The target is the GFA family protein from Paradevosia shaoguanensis.

Target sequence: MPEGKTRIARCACGALEVRVEGEPFEVHMCSCRDCQRSSGSAFTYTAFFAPEMRITVSGEYRTWRRLAETGRYDDSCFCPNCGATVFGWVEGYPGVTKVAVGCFNEPDFPAPTKLCWSSRKAAWLVMPDGIEELATQ

Starting minibinder: GVIVFTAADIRAYIRDARRFRRYVRREFRRGNADVLPALYVGVRTYQANNPNPTARERRFFRRSGRLLARLQRKAGPLRLQ

Predicted structure:
């Protein structure tokens, strides 16, 4: 059975690192209001990893917890020195780690398969073929 | 309780797909809401980490996807965020 790639995600200053062994089960974009505001971008680009993927966090981080409409939490962990959000957790999927794909800084990282909250997407954003657009989720 | 399908679990169920489907349907009928996220995460993780699947594995993924879609129509969509 092939092992997945080992990748390292880093905050902007490099003090916070997240090492991941294995492939994500999902990579997606999201344009909901919270995702836009928290990222400072028109969309987030996030990879999700099962609990059995080896994930090693090095460096200090602080956690900002957001409560979704359902009351379920969505945690974002950011570097206290530079402010970059690198990873986090979601209540609905225990043990799953989300990682901000930009922090891997890998141009060949797997492309997203869907855009959540396409109804909120910036008008100029044209989606490549193969990306499913969901009005909400 | 919390249901997780590891790679080892998925490999075993590929060998006995009827047992897998019975287990998933049973947990769903019992109201164990975690069975659908577990199915989604487990199967997709296995697919992502096994890029050259056998014919049997491809059949398993297809049938598991149909089962998930069917059960989601009853329970509603899965949400990561």
């Amino acid at each position: 059975m092939p092992e997945g790639k080992t990748r390292i995600a880093r905050c902007a200053c490099g003090a916070l690192e997240v090492r991941v062994e294995g492939e994500p089960f999902e990579v997606h974009m999201c344009s909901c209001r919270d995702c836009q505001r928290s990222s400072g971008s028109a969309f987030t680009y996030t990879a999700f990893f099962a609990p059995e993927m080896r994930i090693t966090v090095s460096g200090e981080y602080r956690t900002w917890r957001r409560l979704a409409e359902t009351g379920r939490y969505d945690d974002s962990c950011f570097c206290p020195n530079c402010g970059a959000t690198v990873f986090g957790w979601v209540e609905g999927y225990p043990g799953v780690t989300k990682v901000a794909v930009g922090c891997f800084n890998e141009p060949d990282f797997p492309a997203p398969t869907k855009l959540c909250w396409s109804s909120r997407k910036a008008a100029w954003l044209v989606m490549p073929d193969g990306i499913e657009e969901l009005a909400t989720q | 309780g919390v249901i997780v399908f590891t790679a080892a679990d998925i490999r075993a169920y590929i060998r006995d797909a009827r047992r897998f489907r019975r287990y998933v349907r049973r947990e769903f009928r019992r109201g164990n809401a975690d069975v659908l996220p577990a199915l989604y995460v487990g199967v997709r993780t296995y697919q992502a980490n096994n890029p050259n699947p056998t014919a049997r594995e491809r059949r398993f993924f297809r049938r598991s996807g149909r089962l998930l879609a069917r059960l989601q129509r009853k329970a509603g969509p899965l949400r990561l965020q």

Every structure and binding effect described here was computed, and none was measured.

## Step 1: Tyr40→Trp

With Tyr40→Trp in the binder, the complex was predicted to be far less stable. Tyr40, on helix 3, had rested against the target's Phe25 and Glu26 and hydrogen-bonded to Glu26. The tryptophan variant could not be placed reliably on the target, perhaps because the larger ring could not reproduce tyrosine's fit or supply its hydroxyl.

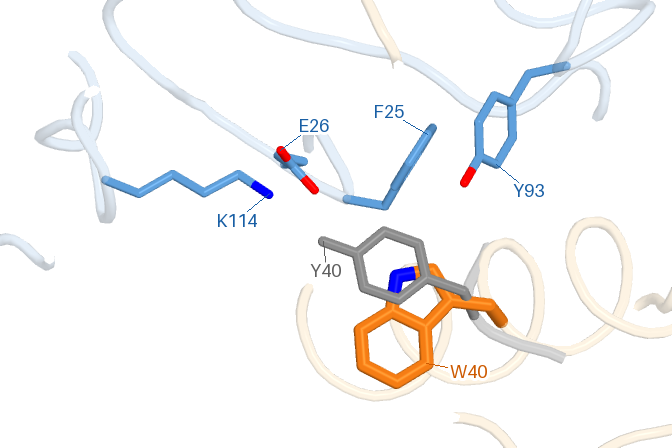
Tyr40→Trp beside target Phe25, Glu26, Tyr93 and Lys114, with the old side chain gray, the new one orange and target residues blue. These views use one predicted model apiece and draw its polar contacts as dashes; a bond that most other predictions lack is treated as absent in the text.

## Step 2: Arg44→Ile

The Arg44→Ile variant was computed to lose much of its affinity. One turn further along helix 3, Arg44 had lain against the target's Phe25 and hydrogen-bonded to its backbone. With isoleucine, no dependable binding mode emerged. A short, branched hydrocarbon may be a poor substitute for a long, flexible, positively charged side chain here.

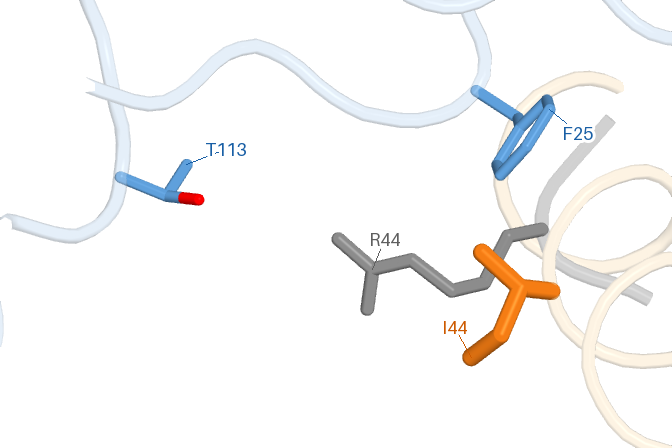
Arg44→Ile with target Phe25 and Thr113.

## Step 3: Tyr40→Ala

When the binder carried Tyr40→Ala, its predicted affinity fell sharply. Alanine removed both the ring that met the target's Phe25 and the hydroxyl available to Glu26, and the binder's placement became uncertain. Shrinking this side chain thus served no better than enlarging it.

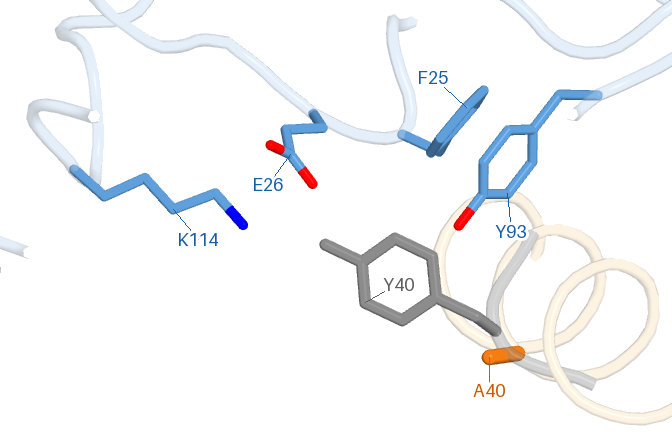
Tyr40→Ala, laid onto the earlier design's pose, with target Phe25, Glu26, Tyr93 and Lys114.

## Step 4: Val41→Ile

The models suggested that Val41→Ile left binding about unchanged. Val41, on helix 3, sat in a hydrophobic patch formed by the target's Phe25, Ala50, Tyr93 and Val96. Isoleucine kept all but Val96, while binder Arg79 picked up a backbone hydrogen bond with target Tyr93. The patch apparently accepted the extra carbon without rewarding it, and valine stayed.

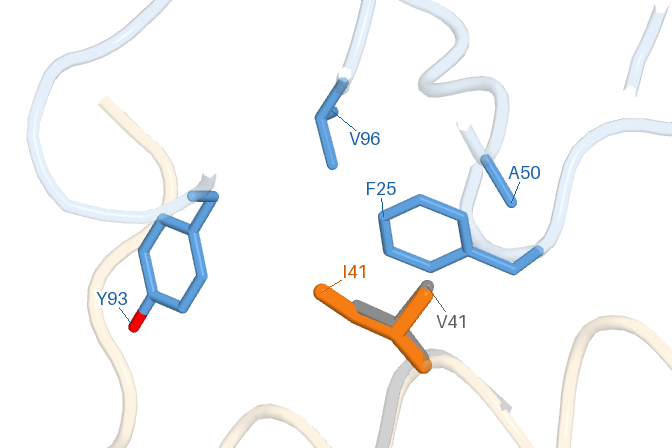
Val41→Ile with target Phe25, Ala50, Tyr93 and Val96.

## Step 5: Thr45→Met

The Thr45→Met variant was predicted to bind far less tightly than the best design so far, still the starting sequence. Thr45, on helix 3, had leaned on the target's Ala50, whereas the methionine variant had no well-defined position on the target. I suspect there was too little room for a long side chain where the helix passes Ala50.

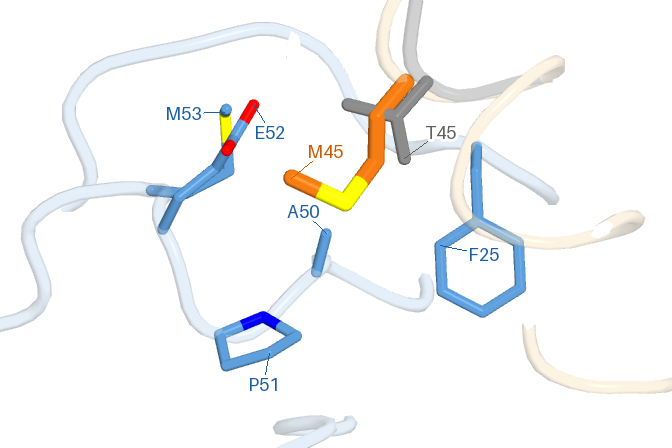
Thr45→Met, laid onto the earlier design's pose, with target Phe25, Ala50, Pro51, Glu52 and Met53.

## Step 6: Tyr40→Leu

For Tyr40→Leu, computed affinity showed a steep decline, and the arrangement of the complex was again unresolved. Leucine is hydrophobic enough to lie against the target's Phe25, but has no flat ring and nothing to donate to Glu26. Hydrophobic bulk alone seemed insufficient.

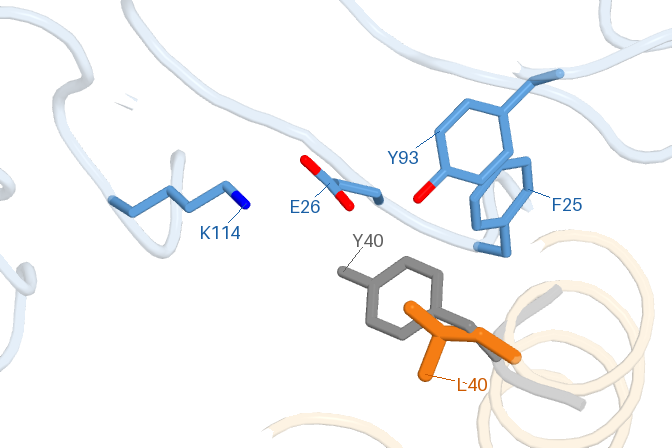
Tyr40→Leu with target Phe25, Glu26, Tyr93 and Lys114.

## Step 7: Gln81→Tyr

Given Gln81→Tyr, the modelled complex was about as stable as before. The binder's C-terminal glutamine had only grazed the target around His28, Phe48 and Gln137. Tyrosine settled against His28 and made a backbone hydrogen bond with Gln137, but neighboring binder Leu80 let go of target Phe25 and Glu26. Gain and loss may have cancelled, and the substitution was not kept.

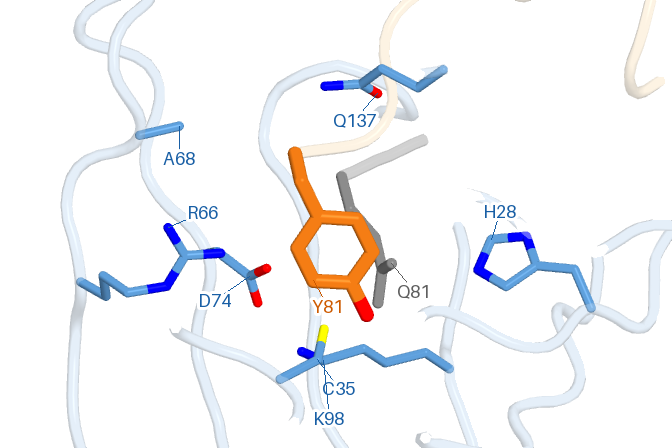
Gln81→Tyr with target residues including His28, Arg66, Asp74 and Gln137.

## Step 8: Tyr40→Pro

The Tyr40→Pro variant was expected to lose a great deal of affinity, and it yielded no trustworthy complex. Like the other replacements, proline gave up tyrosine's fit against the target's Phe25 and Glu26. Lacking an amide hydrogen, it may also have distorted helix 3.

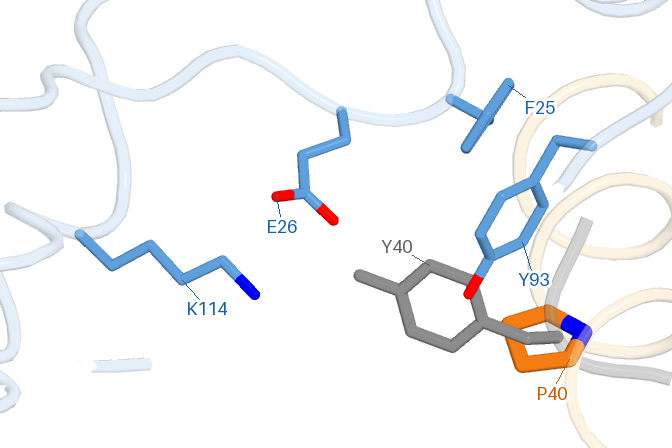
Tyr40→Pro, laid onto the earlier design's pose, with target Phe25, Glu26, Tyr93 and Lys114.

## Step 9: Ala7→Ser

When the binder carried Ala7→Ser, its predicted affinity rose. Ala7, on helix 1, already hydrogen-bonded through its backbone to the target's Glu52. Serine preserved that bond and added one from its side chain. A small hydroxyl suits a nearby carboxylate, which probably explains the gain. This became the best design so far.

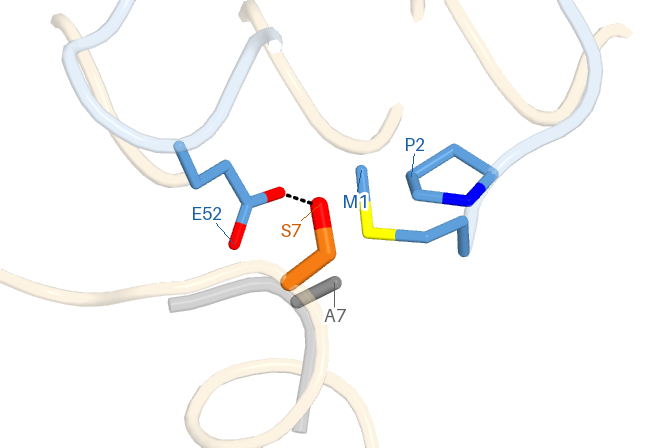
Ala7→Ser with target Met1, Pro2 and Glu52.

## Step 10: Asn50→Pro

The calculations indicated that Asn50→Pro greatly weakened binding. Neither residue made lasting contact with the target from this loop after helix 3. However, adjacent binder Asn49 lost its contact with target Glu23, including the hydrogen bond to that residue's backbone. Binder Val4 reached target Pro51 and binder Arg44 formed a salt bridge with target Glu26, without making up the loss. Proline's rigid backbone may have pulled Asn49 out of place.

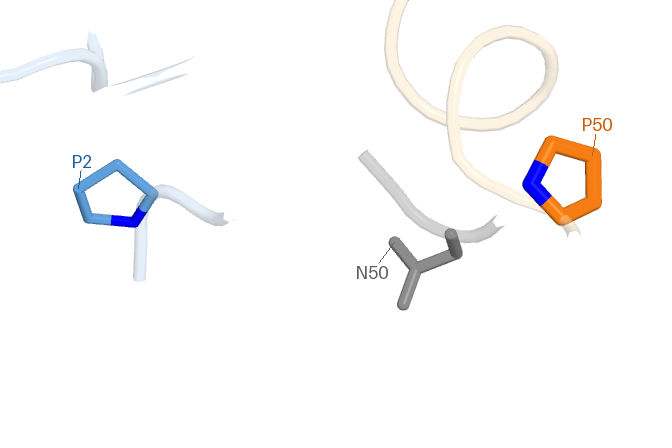
Asn50→Pro with target Pro2.

## Step 11: Pro37→Val/Arg44→Lys/Thr45→Ser

The Pro37→Val/Arg44→Lys/Thr45→Ser variant was predicted to bind more tightly than the best design so far. All three positions lie on helix 3. Val37 took over proline's contact with target Tyr93, and Lys44 stayed against target Phe25 without arginine's hydrogen bond. Ser45 only brushed target Phe25, Ala50 and Met53.

The binder also shifted, bringing its Val4 onto target Pro51 and its Thr6 onto target Glu52. Binder Tyr40 and Leu80 came away from Phe25, and Tyr40 lost its hydrogen bond to Glu26. The new seating may have been better overall, but no single substitution could be credited. All three were carried forward.

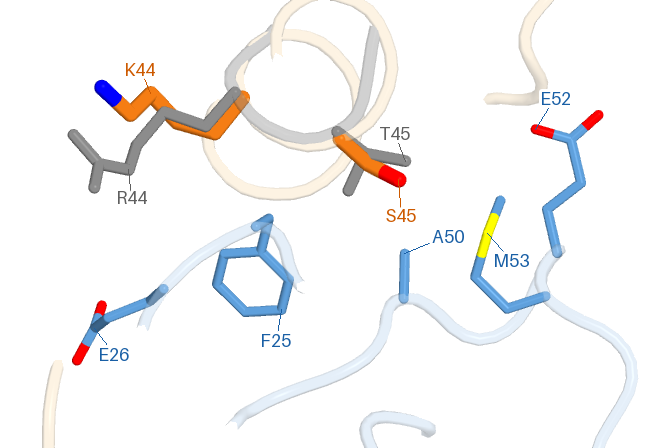
Arg44→Lys and Thr45→Ser with target Phe25, Glu26, Ala50, Glu52 and Met53.

## Step 12: Ala48→Leu

For Ala48→Leu, computed affinity declined. Ala48, on helix 3, had skimmed the target's Glu23, Pro24 and Phe25, and leucine made firmer contact with Phe25. In the binder's tail, Leu80 met target Gly92, while Gln81 met target Cys30 and hydrogen-bonded to target Arg66. These added contacts did not explain the decline.

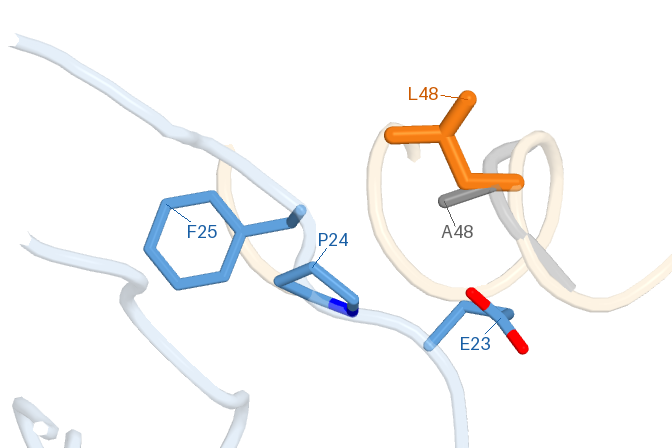
Ala48→Leu with target Glu23, Pro24 and Phe25.

## Step 13: Tyr46→Trp/Asn49→Lys/Leu78→Ile

With Tyr46→Trp/Asn49→Lys/Leu78→Ile, the complex was predicted to be much less stable, and the binder found no convincing placement. Tyr46, on helix 3, had made no persistent target contact, and Leu78, in the tail, had only glanced off target Gly92 and Tyr93. Asn49 had nestled among target Pro2, Glu23 and Met53, hydrogen-bonding to the Glu23 backbone. Losing that compact amide was my main suspect, though it was not tested alone.

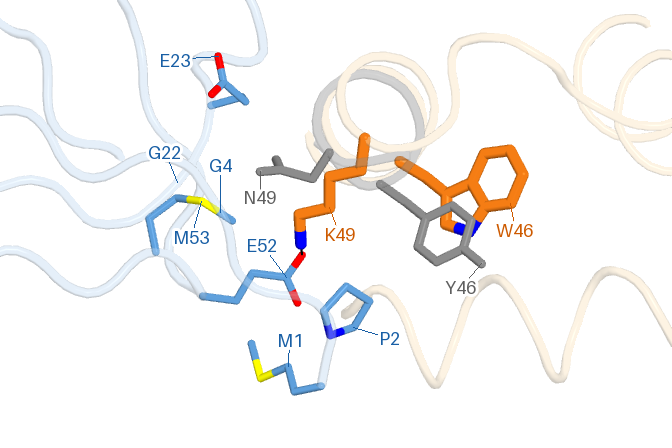
Asn49→Lys and Tyr46→Trp with target residues including Pro2, Glu23, Glu52 and Met53.

## Step 14: Arg79→Tyr

The Arg79→Tyr variant was computed to gain affinity. In the binder's tail, Arg79 had sat close to the target's Lys114, another positive charge. Tyrosine instead lay against target His28, Phe48 and Val90. Removing the repulsion and setting a ring on this largely nonpolar surface could both have helped. This became the best design so far.

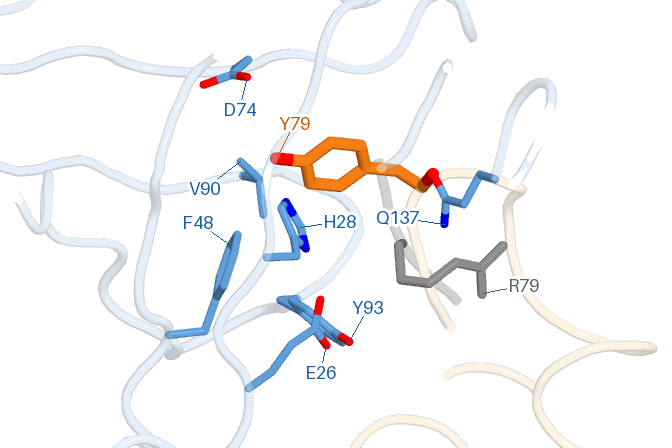
Arg79→Tyr with target residues including His28, Phe48, Val90 and Tyr93.

## Step 15: Thr6→Tyr/Ser45→Asp/Pro51→Ser

When the binder carried Thr6→Tyr/Ser45→Asp/Pro51→Ser, its expected affinity dropped steeply, and its position on the target became unclear. Binder Thr6 had rested on target Glu52, and binder Pro51, in a loop, had been in marginal contact with target Glu3. Asp45 would have brought a charge close to the nonpolar target residues Phe25, Ala50 and Met53. That was a plausible cost, but the three effects could not be separated.

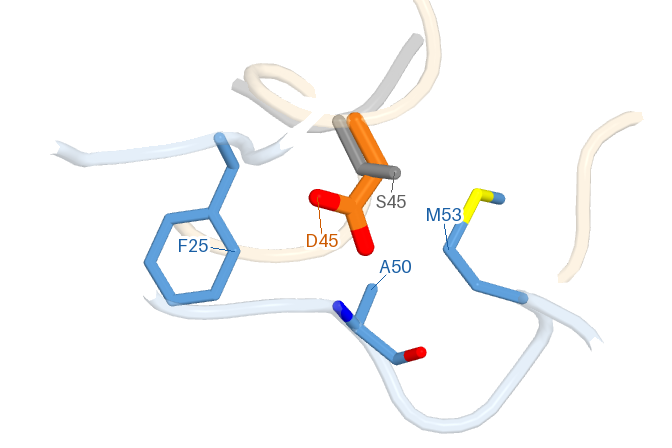
Ser45→Asp, laid onto the earlier design's pose, with target Phe25, Ala50 and Met53.

## Step 16: Thr6→Asp/Tyr79→Arg/Leu80→Ile

The models suggested that Thr6→Asp/Tyr79→Arg/Leu80→Ile weakened binding. Asp6 still touched the target's Glu52, but now set one negative charge beside another. Arg79 left target His28, Phe48 and Val90 for Thr70 and Gln137. Ile80 filled the vacated patch, also touching target Tyr93, and kept leucine's backbone hydrogen bond with Gln137. Binder Gln81 gained contacts with target Cys30, Arg66 and Trp117. The repulsion, the loss of tyrosine or both may have outweighed this repacking.

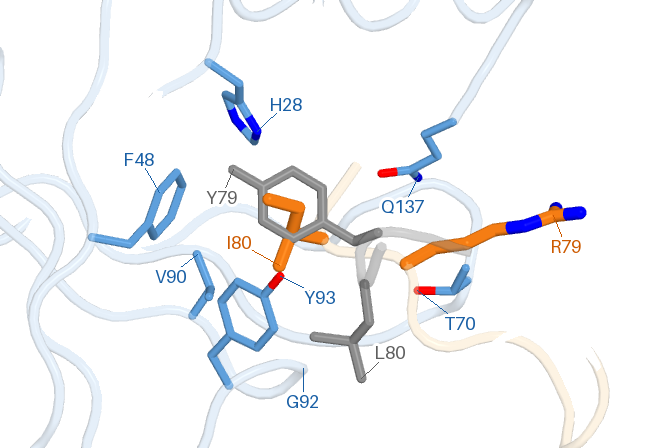
Tyr79→Arg and Leu80→Ile with target residues including His28, Phe48, Thr70, Val90 and Gln137.

## Step 17: Pro77→Phe

The Pro77→Phe variant was predicted to bind less tightly than the best design so far. Pro77, in the tail, had lightly touched the target's Arg72 and Gln137, while phenylalanine found no stable partner. Binder Tyr79 slipped off target Phe48 and Val90, although binder Tyr40 regained target Phe25 and its hydrogen bond to Glu26. Proline may have helped by stiffening the tail.

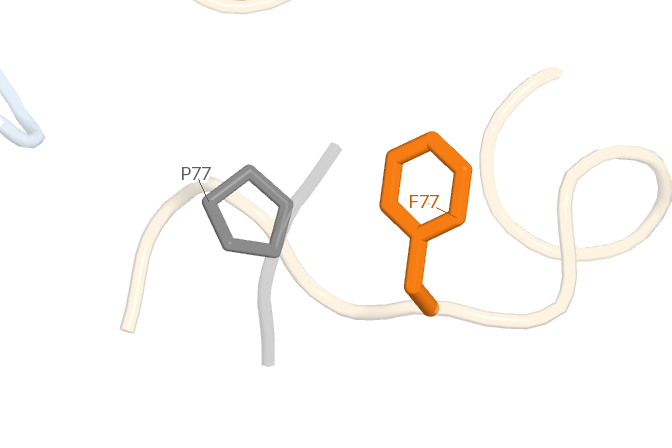
Pro77→Phe, with the old binder laid onto the new pose and no target residue close enough to draw.

## Step 18: Arg30→Ala

For Arg30→Ala, computed affinity showed no real change, and arginine was retained. Neither residue engaged the target from this position on helix 2. Binder Gln81 gained a backbone hydrogen bond with target Gln137, while binder Tyr79 again left target Phe48 and Val90. Since that loss carried no net penalty here, it may not have been the whole explanation in step 17.

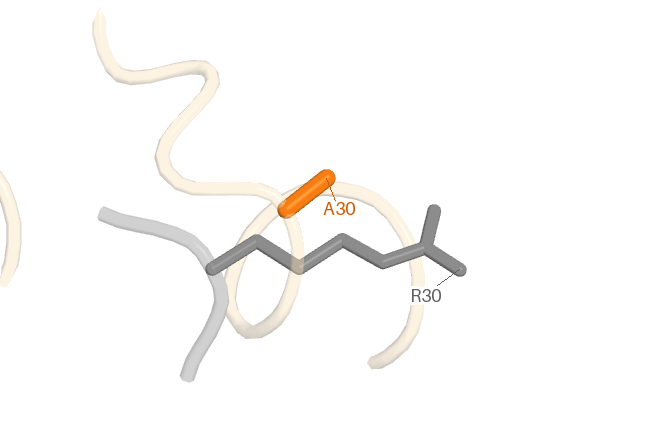
Arg30→Ala, with no target residue close enough to draw.

## The final design

The best design overall came from step 14 and carried Ala7→Ser/Pro37→Val/Arg44→Lys/Thr45→Ser/Arg79→Tyr. It was predicted to bind far better than the starting design, with a well-defined interface.

Final sequence: GVIVFTSADIRAYIRDARRFRRYVRREFRRGNADVLVALYVGVKSYQANNPNPTARERRFFRRSGRLLARLQRKAGPLYLQ

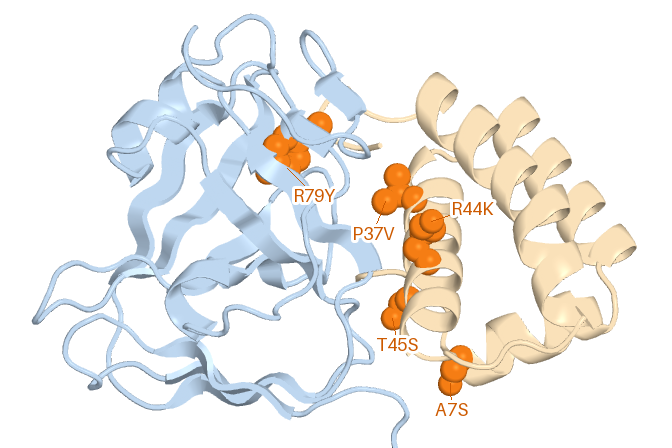
The whole final complex, with the target pale blue, the binder pale orange and the side chains that differ from the start as orange spheres.

## What this target wants from a binder

The predictions favored a helix laid across the target's Phe25, Ala50, Tyr93 and Val96. On the binder, that meant valine or isoleucine at 41, a long, basic side chain at 44 and small, uncharged residues at 45 and 48. Val37 against target Tyr93 was favored only as part of a combination. Tyrosine was preferred at 40 over every replacement tried, though all were tested before the binder shifted and loosened that residue's contacts.

Around this core, the models favored binder Ser7 hydrogen-bonding to target Glu52 and binder Asn49 to the backbone of target Glu23. In the tail they favored proline at 77 and aromatic Tyr79 on target His28, Phe48 and Val90, with Leu80 making a backbone hydrogen bond to target Gln137.

They argued against extra bulk at binder positions 45 and 48, isoleucine at 44, proline at 50 and a positive charge near target Lys114. Acidic residues at binder positions 6 and 45 also looked unfavorable, though both were tried only in combinations.